The target is a protein from Intestinimonas containing an alpha-isopropylmalate synthase regulatory domain.

Target sequence: MDLIKKTRDENWEEEDWCKDRWMLQGYVVNSGSHISATANVSLCYNGDGMETVAFGIGPIEAAFHAIENIVQTGAQLVSYSIRSMSRGMDAQGQVEVQLEHDGNTITGVGLSTDIIEASIKAYLDGVNQILAK

Starting 63-residue minibinder: PLSEEERRELFARLYAYLEEKAGEGASQSEIDAAMLEFLAENDLTLIFGPDFGKFDPYVEENN

Co-folded model of the target and the binder:
Amino acid sequence: MDLIKKTRDENWEEEDWCKDRWMLQGYVVNSGSHISATANVSLCYNGDGMETVAFGIGPIEAAFHAIENIVQTGAQLVSYSIRSMSRGMDAQGQVEVQLEHDGNTITGVGLSTDIIEASIKAYLDGVNQILAK
Amino acid sequence: PLSEEERRELFARLYAYLEEKAGEGASQSEIDAAMLEFLAENDLTLIFGPDFGKFDPYVEENN
Repeated sequence: MDLIKKTRDENWEEEDWCKDRWMLQGYVVNSGSHISATANVSLCYNGDGMETVAFGIGPIEAAFHAIENIVQTGAQLVSYSIRSMSRGMDAQGQVEVQLEHDGNTITGVGLSTDIIEASIKAYLDGVNQILAK
Repeated sequence: PLSEEERRELFARLYAYLEEKAGEGASQSEIDAAMLEFLAENDLTLIFGPDFGKFDPYVEENN
């Protein structure tokens, strides 16, 4: 059983935290041999929390499916990339996703030492760009 | 610029390295750090296309 993470950020009041954008509150992923991965993802939008679970071949795909089940943009993932932002023990990973929506390609970016978190943030960044137009 | 063969070789080395770390009992955060360190040392970016889920870097088992 692989319980990886994690609660939402403690910085701001909730109404200011997710105003007019989808933000990650927390997630849990599970994976194991010979079984599909699952991701339970909790998001907020304008003070309203929404949470669901989805399956995927791996935990990151499962998380993207869970996000899309909540936000329902219809976007298509075209590209996923990871690179290191720095050297050393505290290096952060930068994840970029390219989403295709209505004939446009949108690039979302996320940063974290936790690659699954960075991936979720990147996807949400792309979603929020789609919704802002 | 790396040839296709050189890219495959680096990819195979990365995956072997990460498998070794996992077999030693490394935590997920240790595996993330090891991957990022490898990418930084080799000036690499991992890029996956639309079939990303099949090649998700954190798929624990085969297929």

The site includes a target strand from Leu77 to Ser84, helical residues such as Ile60 and Ile115, and nearby loops. Every swap is in the binder. All structures and outcomes here are inferred by computation, not measured.

## Design 1

Problem: What is the predicted verdict on p.Leu39Ile with p.Phe48Leu?

Solution: Detrimental. Originally, Leu39 rests against target Ile82, and Phe48 pairs its backbone with target Tyr80 while packing against it. The variant has no reliable pose, so the starting binder remains the working design.

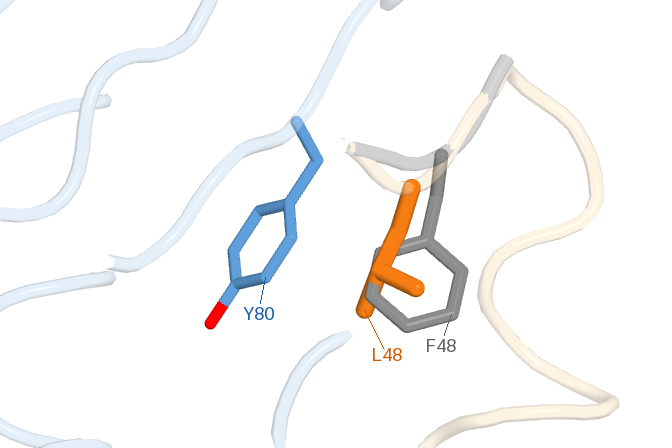
p.Phe48Leu beside target Tyr80, with the old side chain gray, the new one orange and the target blue. Each close-up shows one of several predicted models, with close polar atoms joined by dashes; the discussion ignores those that don't recur across predictions.

## Design 2

Problem: Is predicted binding diminished by p.Phe48Leu with p.Asp56Gly?

Solution: No, it is about the same, and neither is kept. Leu48 preserves both interactions with target Tyr80, while Gly56 gives up aspartate's hydrogen bonds to the backbone of target Ile60 and Glu61. Leucine's tolerance here suggests that β-branched Ile39 caused the previous loss.

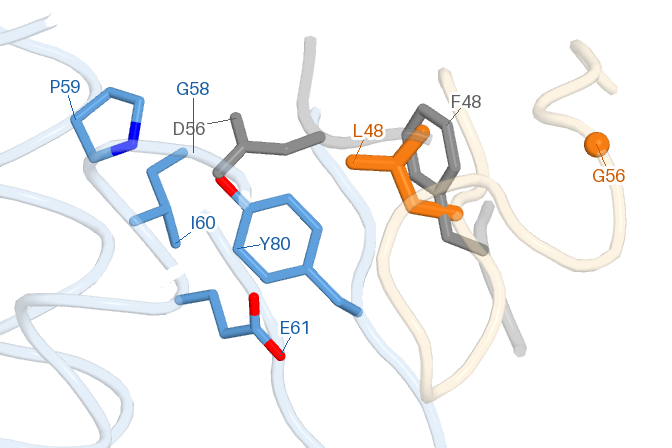
p.Phe48Leu and p.Asp56Gly with target Tyr80 and Gly58 to Glu61.

## Design 3

Problem: Gain, loss or no change in predicted binding from p.Phe38Trp?

Solution: No change, so Phe38 stays. This second-helix residue has no lasting target contact, and the variant's pose is too uncertain to interpret.

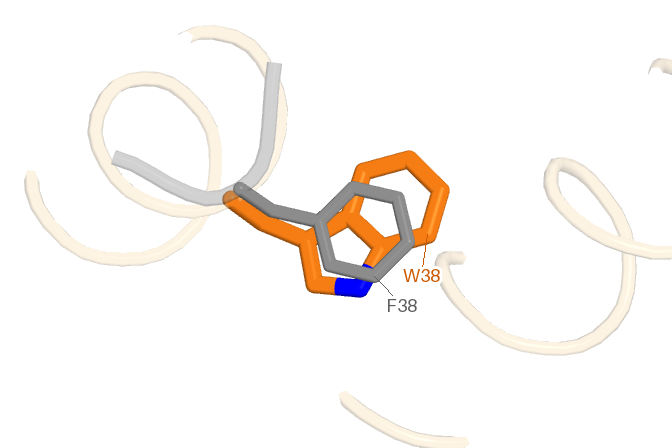
p.Phe38Trp, with no target residue near enough to draw.

## Design 4

Problem: Should the p.Tyr15Asp variant be expected to bind less or more avidly than the working design?

Solution: More avidly, and it becomes the working design. Neither side chain at this first-helix position engages the target. Elsewhere, Pro50 gains contact with target Val78 while Ile47 and Asp56 lose contacts, leaving the improvement unexplained.

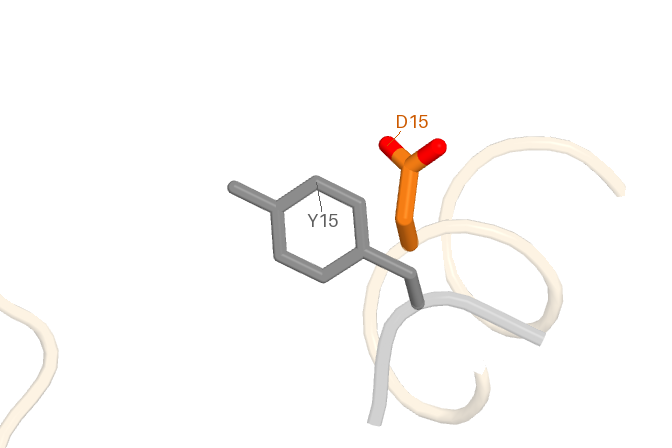
p.Tyr15Asp, with no target residue nearby.

## Design 5

Problem: What is the computed verdict on p.Phe55Leu?

Solution: Neutral, and Phe55 stays. Neither version of this loop residue holds a contact with the target.

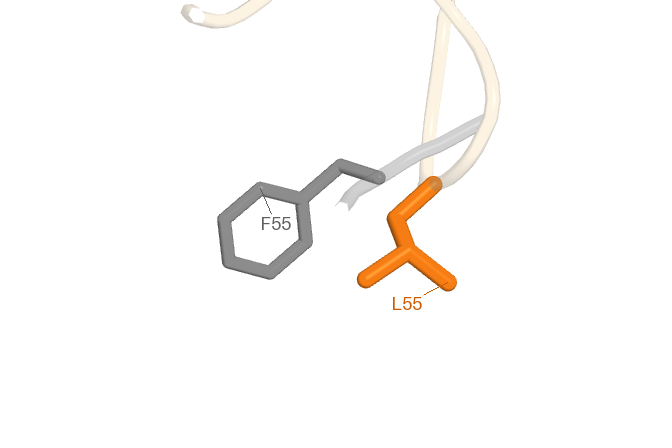
p.Phe55Leu, with no target residue close enough to show.

## Design 6

Problem: Is modelled binding diminished in the p.Leu36His variant?

Solution: Yes, greatly, and it is dropped. Leu36, in the second helix, nestles against target Ser84, Gly93 and Ile115. With histidine, no dependable pose emerges; a rigid, polar ring probably fits this niche poorly.

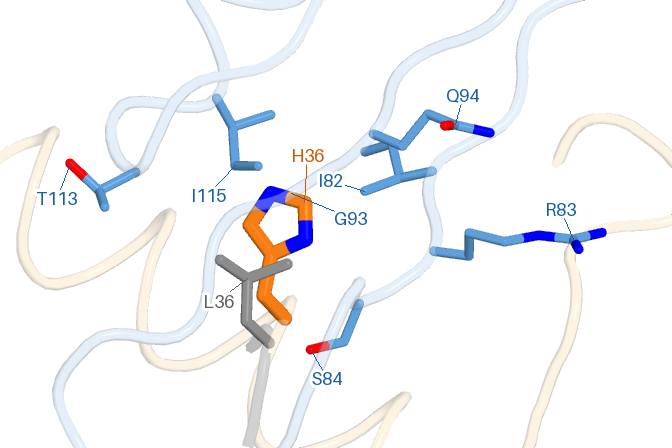
p.Leu36His overlaid on the earlier pose, with target residues including Ser84, Gly93 and Ile115.

## Design 7

Problem: Do p.Asp32Ala and p.Leu44Trp bring a predicted gain, loss or no change?

Solution: A large loss, with no trustworthy pose, so both are discarded. Despite lying near negatively charged target Asp114, Asp32 hydrogen-bonds to the backbone of target Ile115, which alanine's side chain cannot do. Leu44 only grazes target Arg83, and tryptophan adds considerable bulk. Either swap could be responsible.

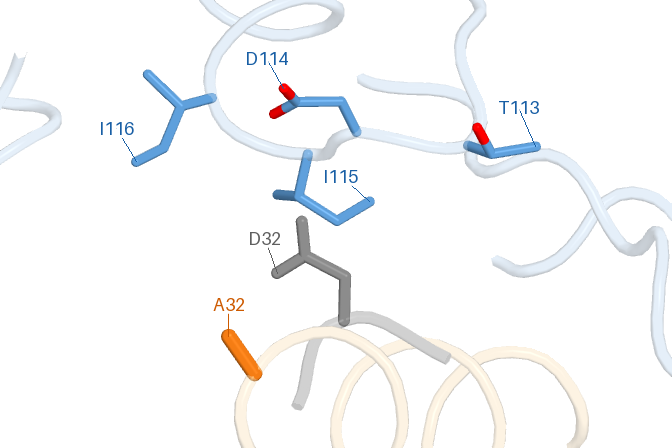
p.Asp32Ala overlaid on the earlier pose, with target Thr113 to Ile116.

## Design 8

Problem: Is the p.Glu37Asn variant predicted to bind less or more avidly?

Solution: More avidly, so it takes over as the working design. Glu37 has no stable contact, whereas Asn37 lies against target Arg87 and Gly88 and hydrogen-bonds to the latter's backbone. The short amide seems to secure the second helix to this loop: Ala33 and Leu36 also gain contacts, including target Met89 and Ala91 respectively.

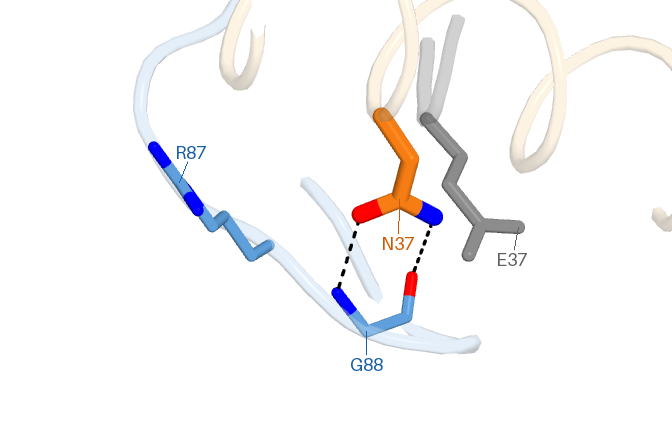
p.Glu37Asn beside target Arg87 and Gly88.

## Design 9

Problem: The predicted verdict on p.Ile47Thr?

Solution: Detrimental, so Ile47 stays for this round. Isoleucine, on the binder's strand, brushes target Tyr80 and Ser81. Threonine hydrogen-bonds to that serine and Asp56 gains contacts, but Leu46 stops packing against target Ile82. That lost hydrophobic contact may outweigh the additions.

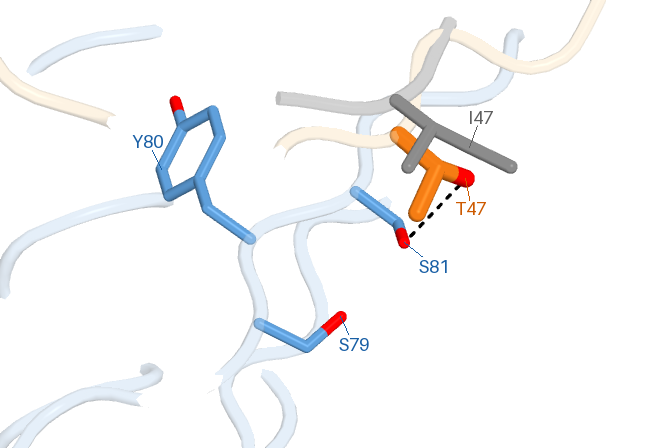
p.Ile47Thr opposite target Ser79, Tyr80 and Ser81.

## Design 10

Problem: Do p.Gln28Lys and p.Glu41Asp diminish predicted binding?

Solution: No, they enhance it, and both join the working design. Gln28 has no persistent contact, but Lys28 forms a salt bridge with target Asp114 and leans on target Ile116. At the helix's other end, Asp41 turns glutamate's glancing contact with target Arg87 into a salt bridge. Gly53 and Phe55 also gain contacts. Complementary charges plausibly help, though neither swap can be credited alone.

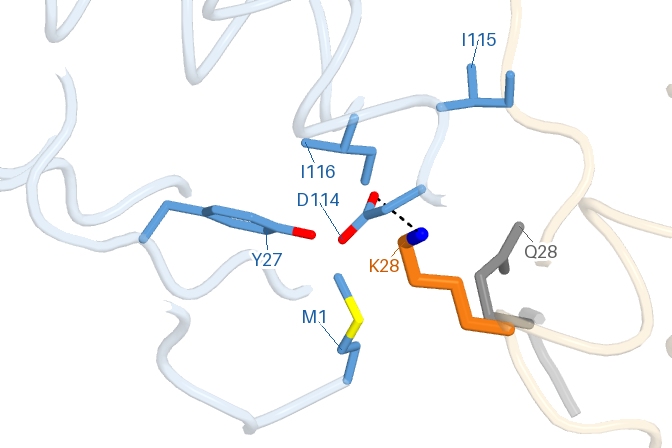
p.Gln28Lys with target residues including Asp114 and Ile116.

## Design 11

Problem: Predicted gain, loss or no change from p.Asp43Asn?

Solution: No change, and Asp43 is retained. Charged or neutral, this loop residue finds no regular partner on the target.

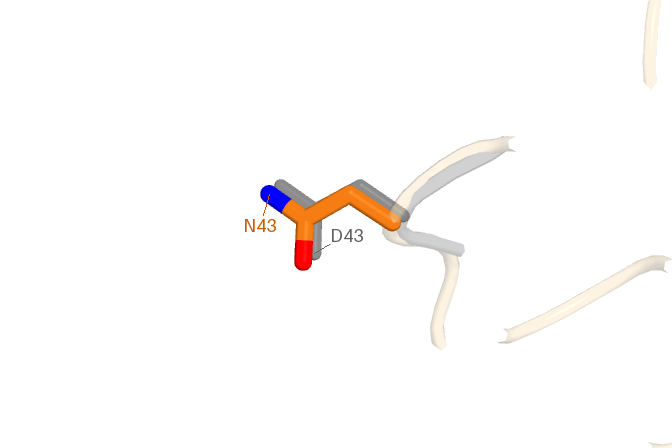
p.Asp43Asn, with no target residue within drawing range.

## Design 12

Problem: With p.Leu36Phe and p.Tyr58Phe, would you expect less or more avid binding?

Solution: Far less avid in the model, so neither is adopted. Phe36 keeps most of leucine's partners and reaches target Ile82 and Thr113. Residue 58 leaves target Ile116 and merely skims target Ser31, while Gly53, Asp56 and Val59 lose contacts. The larger ring at 36, the missing hydroxyl at 58, or both may unsettle the binder's tail.

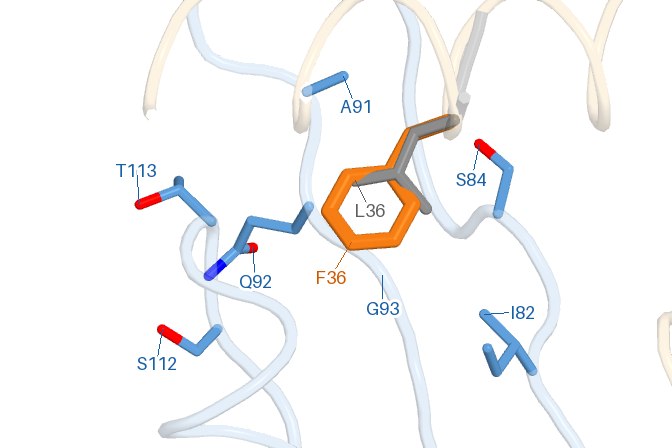
p.Leu36Phe among target residues including Ile82, Ser84, Gly93 and Thr113.

## Design 13

Problem: What is the modelled verdict on p.Ser29Ala with p.Gly49Glu?

Solution: Detrimental, and both are set aside. Residue 29 has no steady contact in either form, and residue 49 remains at the fringe of target Val78. The contacts do not explain the loss.

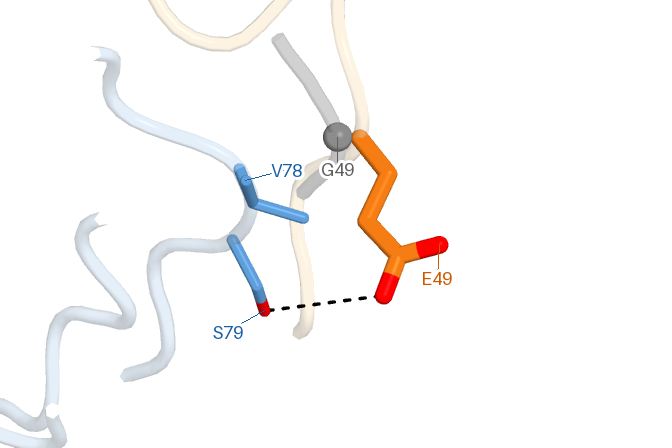
p.Gly49Glu near target Val78 and Ser79.

## Design 14

Problem: Is predicted binding diminished by p.Leu39Lys with p.Asp41Glu?

Solution: Yes, severely; the pose becomes uncertain and both are rejected. Lysine puts a charge where leucine meets hydrophobic target Ile82, and glutamate lengthens the side chain that pairs with target Arg87. Earlier working designs tolerate Glu41, making Lys39 the likelier cause.

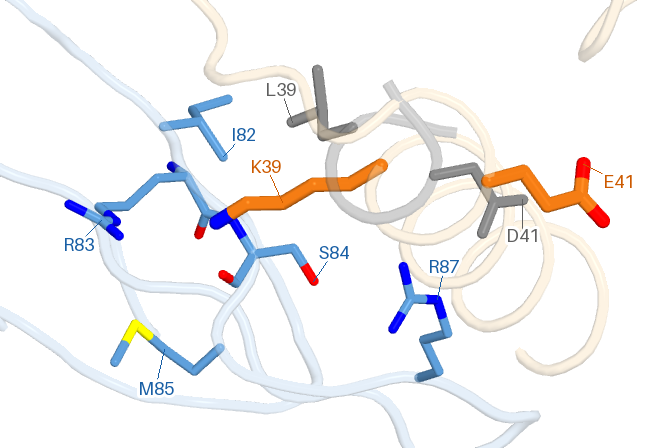
p.Leu39Lys and p.Asp41Glu overlaid on the earlier pose, with target residues including Ile82 and Arg87.

## Design 15

Problem: Gain, loss or no change in computed binding from p.Glu19Arg with p.Ile47Thr?

Solution: Gain, and both enter the working design. Residue 19, in the first helix, engages the target in neither form. Ile47 now packs against target Ser81, whereas Thr47 only brushes target Ser79 to Ser81. The binder's Glu61 gains a backbone hydrogen bond to target Ser33. Since p.Ile47Thr alone fared worse earlier, Arg19 or the changed background may account for the difference.

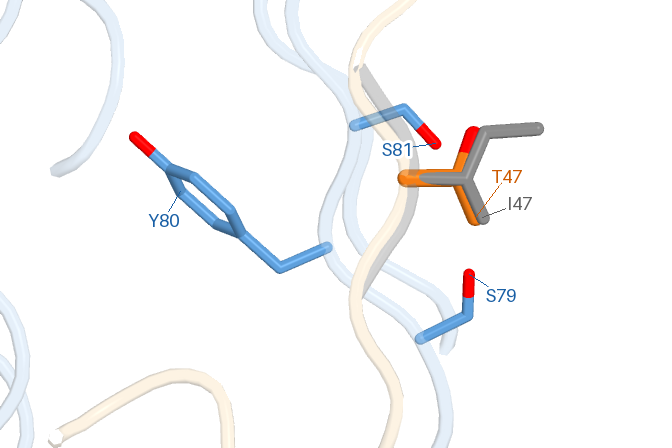
p.Ile47Thr alongside target Ser79 to Ser81.

## Design 16

Problem: Does p.Gly49Glu alone make predicted binding less or more avid?

Solution: Less avid, so Gly49 stays. Glycine lightly touches target Leu77 and Val78; glutamate, only Val78. The loop after the binder's strand may need glycine's flexibility, which would also fit design 13.

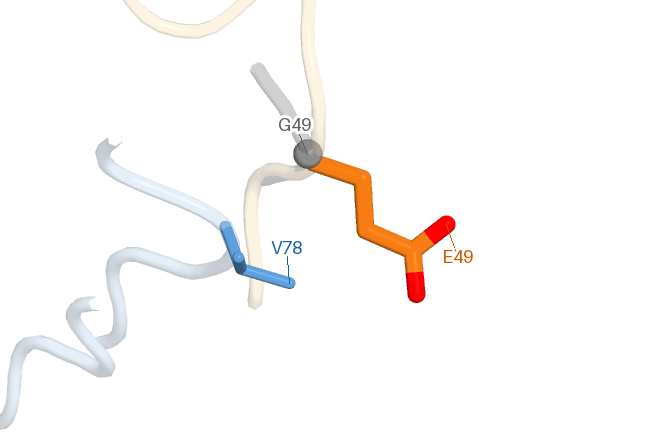
p.Gly49Glu next to target Val78.

## Design 17

Problem: What verdict is predicted for p.Gly53Asn with p.Glu61Lys?

Solution: Detrimental, and neither is carried forward. Asn53 keeps the backbone pairing with target Gly58 and adds a hydrogen bond to target Glu61. However, the binder's Lys61 loses glutamate's hydrogen bonds to target Ser33 and His34, and Phe55 leaves target Ile82. These losses may outweigh the new bond.

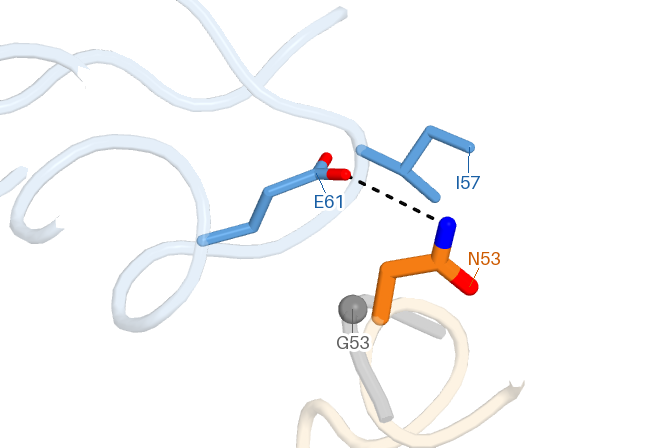
p.Gly53Asn with target Ile57 and Glu61.

## Design 18

Problem: Do p.Arg13Glu and p.Lys54Gly diminish modelled binding?

Solution: No, it is essentially undiminished, and the working design stands. Residue 13 holds no target contact either way, and residue 54 still grazes target Ile57. New packing by Pro50 on target Val78 and Phe55 on target Tyr80 brings no clear benefit.

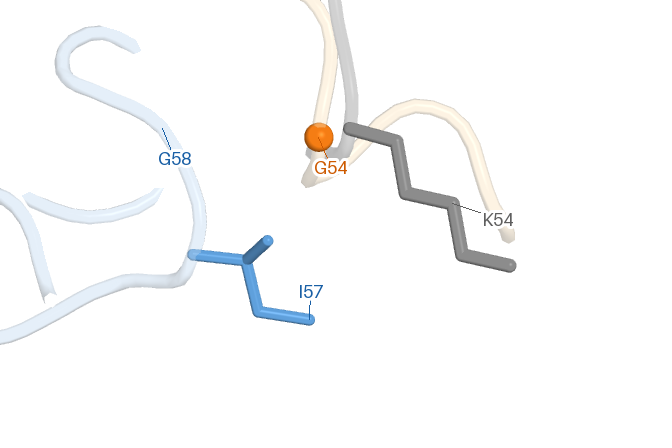
p.Lys54Gly near target Ile57 and Gly58.

## What the target wants

The best overall is design 15, predicted to bind far better than the start, with a confidently modelled interface. It carries p.Tyr15Asp, p.Glu19Arg, p.Gln28Lys, p.Glu37Asn, p.Glu41Asp and p.Ile47Thr.

Final sequence: PLSEEERRELFARLDAYLREKAGEGASKSEIDAAMLNFLADNDLTLTFGPDFGKFDPYVEENN

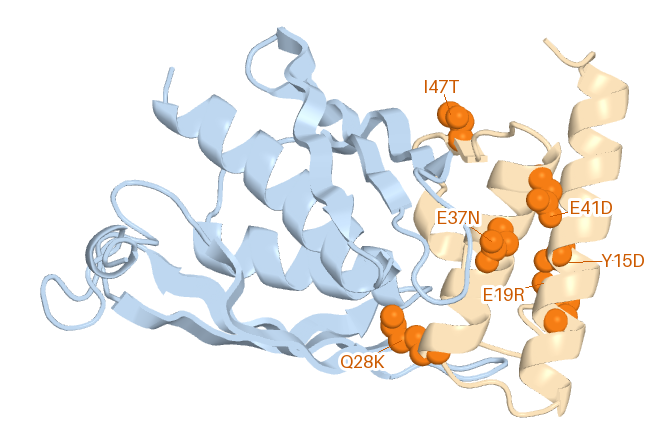
The final complex, with the target pale blue, the binder pale orange and changed side chains as orange spheres.

The predictions favor a binder helix with leucines at 36 and 39 against target Ile115 and Ile82. Around them belong polar partners: Lys28 for target Asp114, Asp32 for the target Ile115 backbone, Asn37 for target Gly88 and Asp41 for target Arg87.

Hydrophobic binder residues 46 and 48 pair their backbones with target Ile82 and Tyr80, and leucine appears acceptable at 48. Beyond them, aromatic Phe52 covers target Ile60, Phe64, Leu77 and Tyr80, and the binder's Glu61 reaches target His34.

The predictions argue against histidine at 36 and glutamate at 49. Less certainly, because these swaps come in pairs, they discourage phenylalanine at 36, isoleucine or lysine at 39, alanine at 32 and lysine at 61.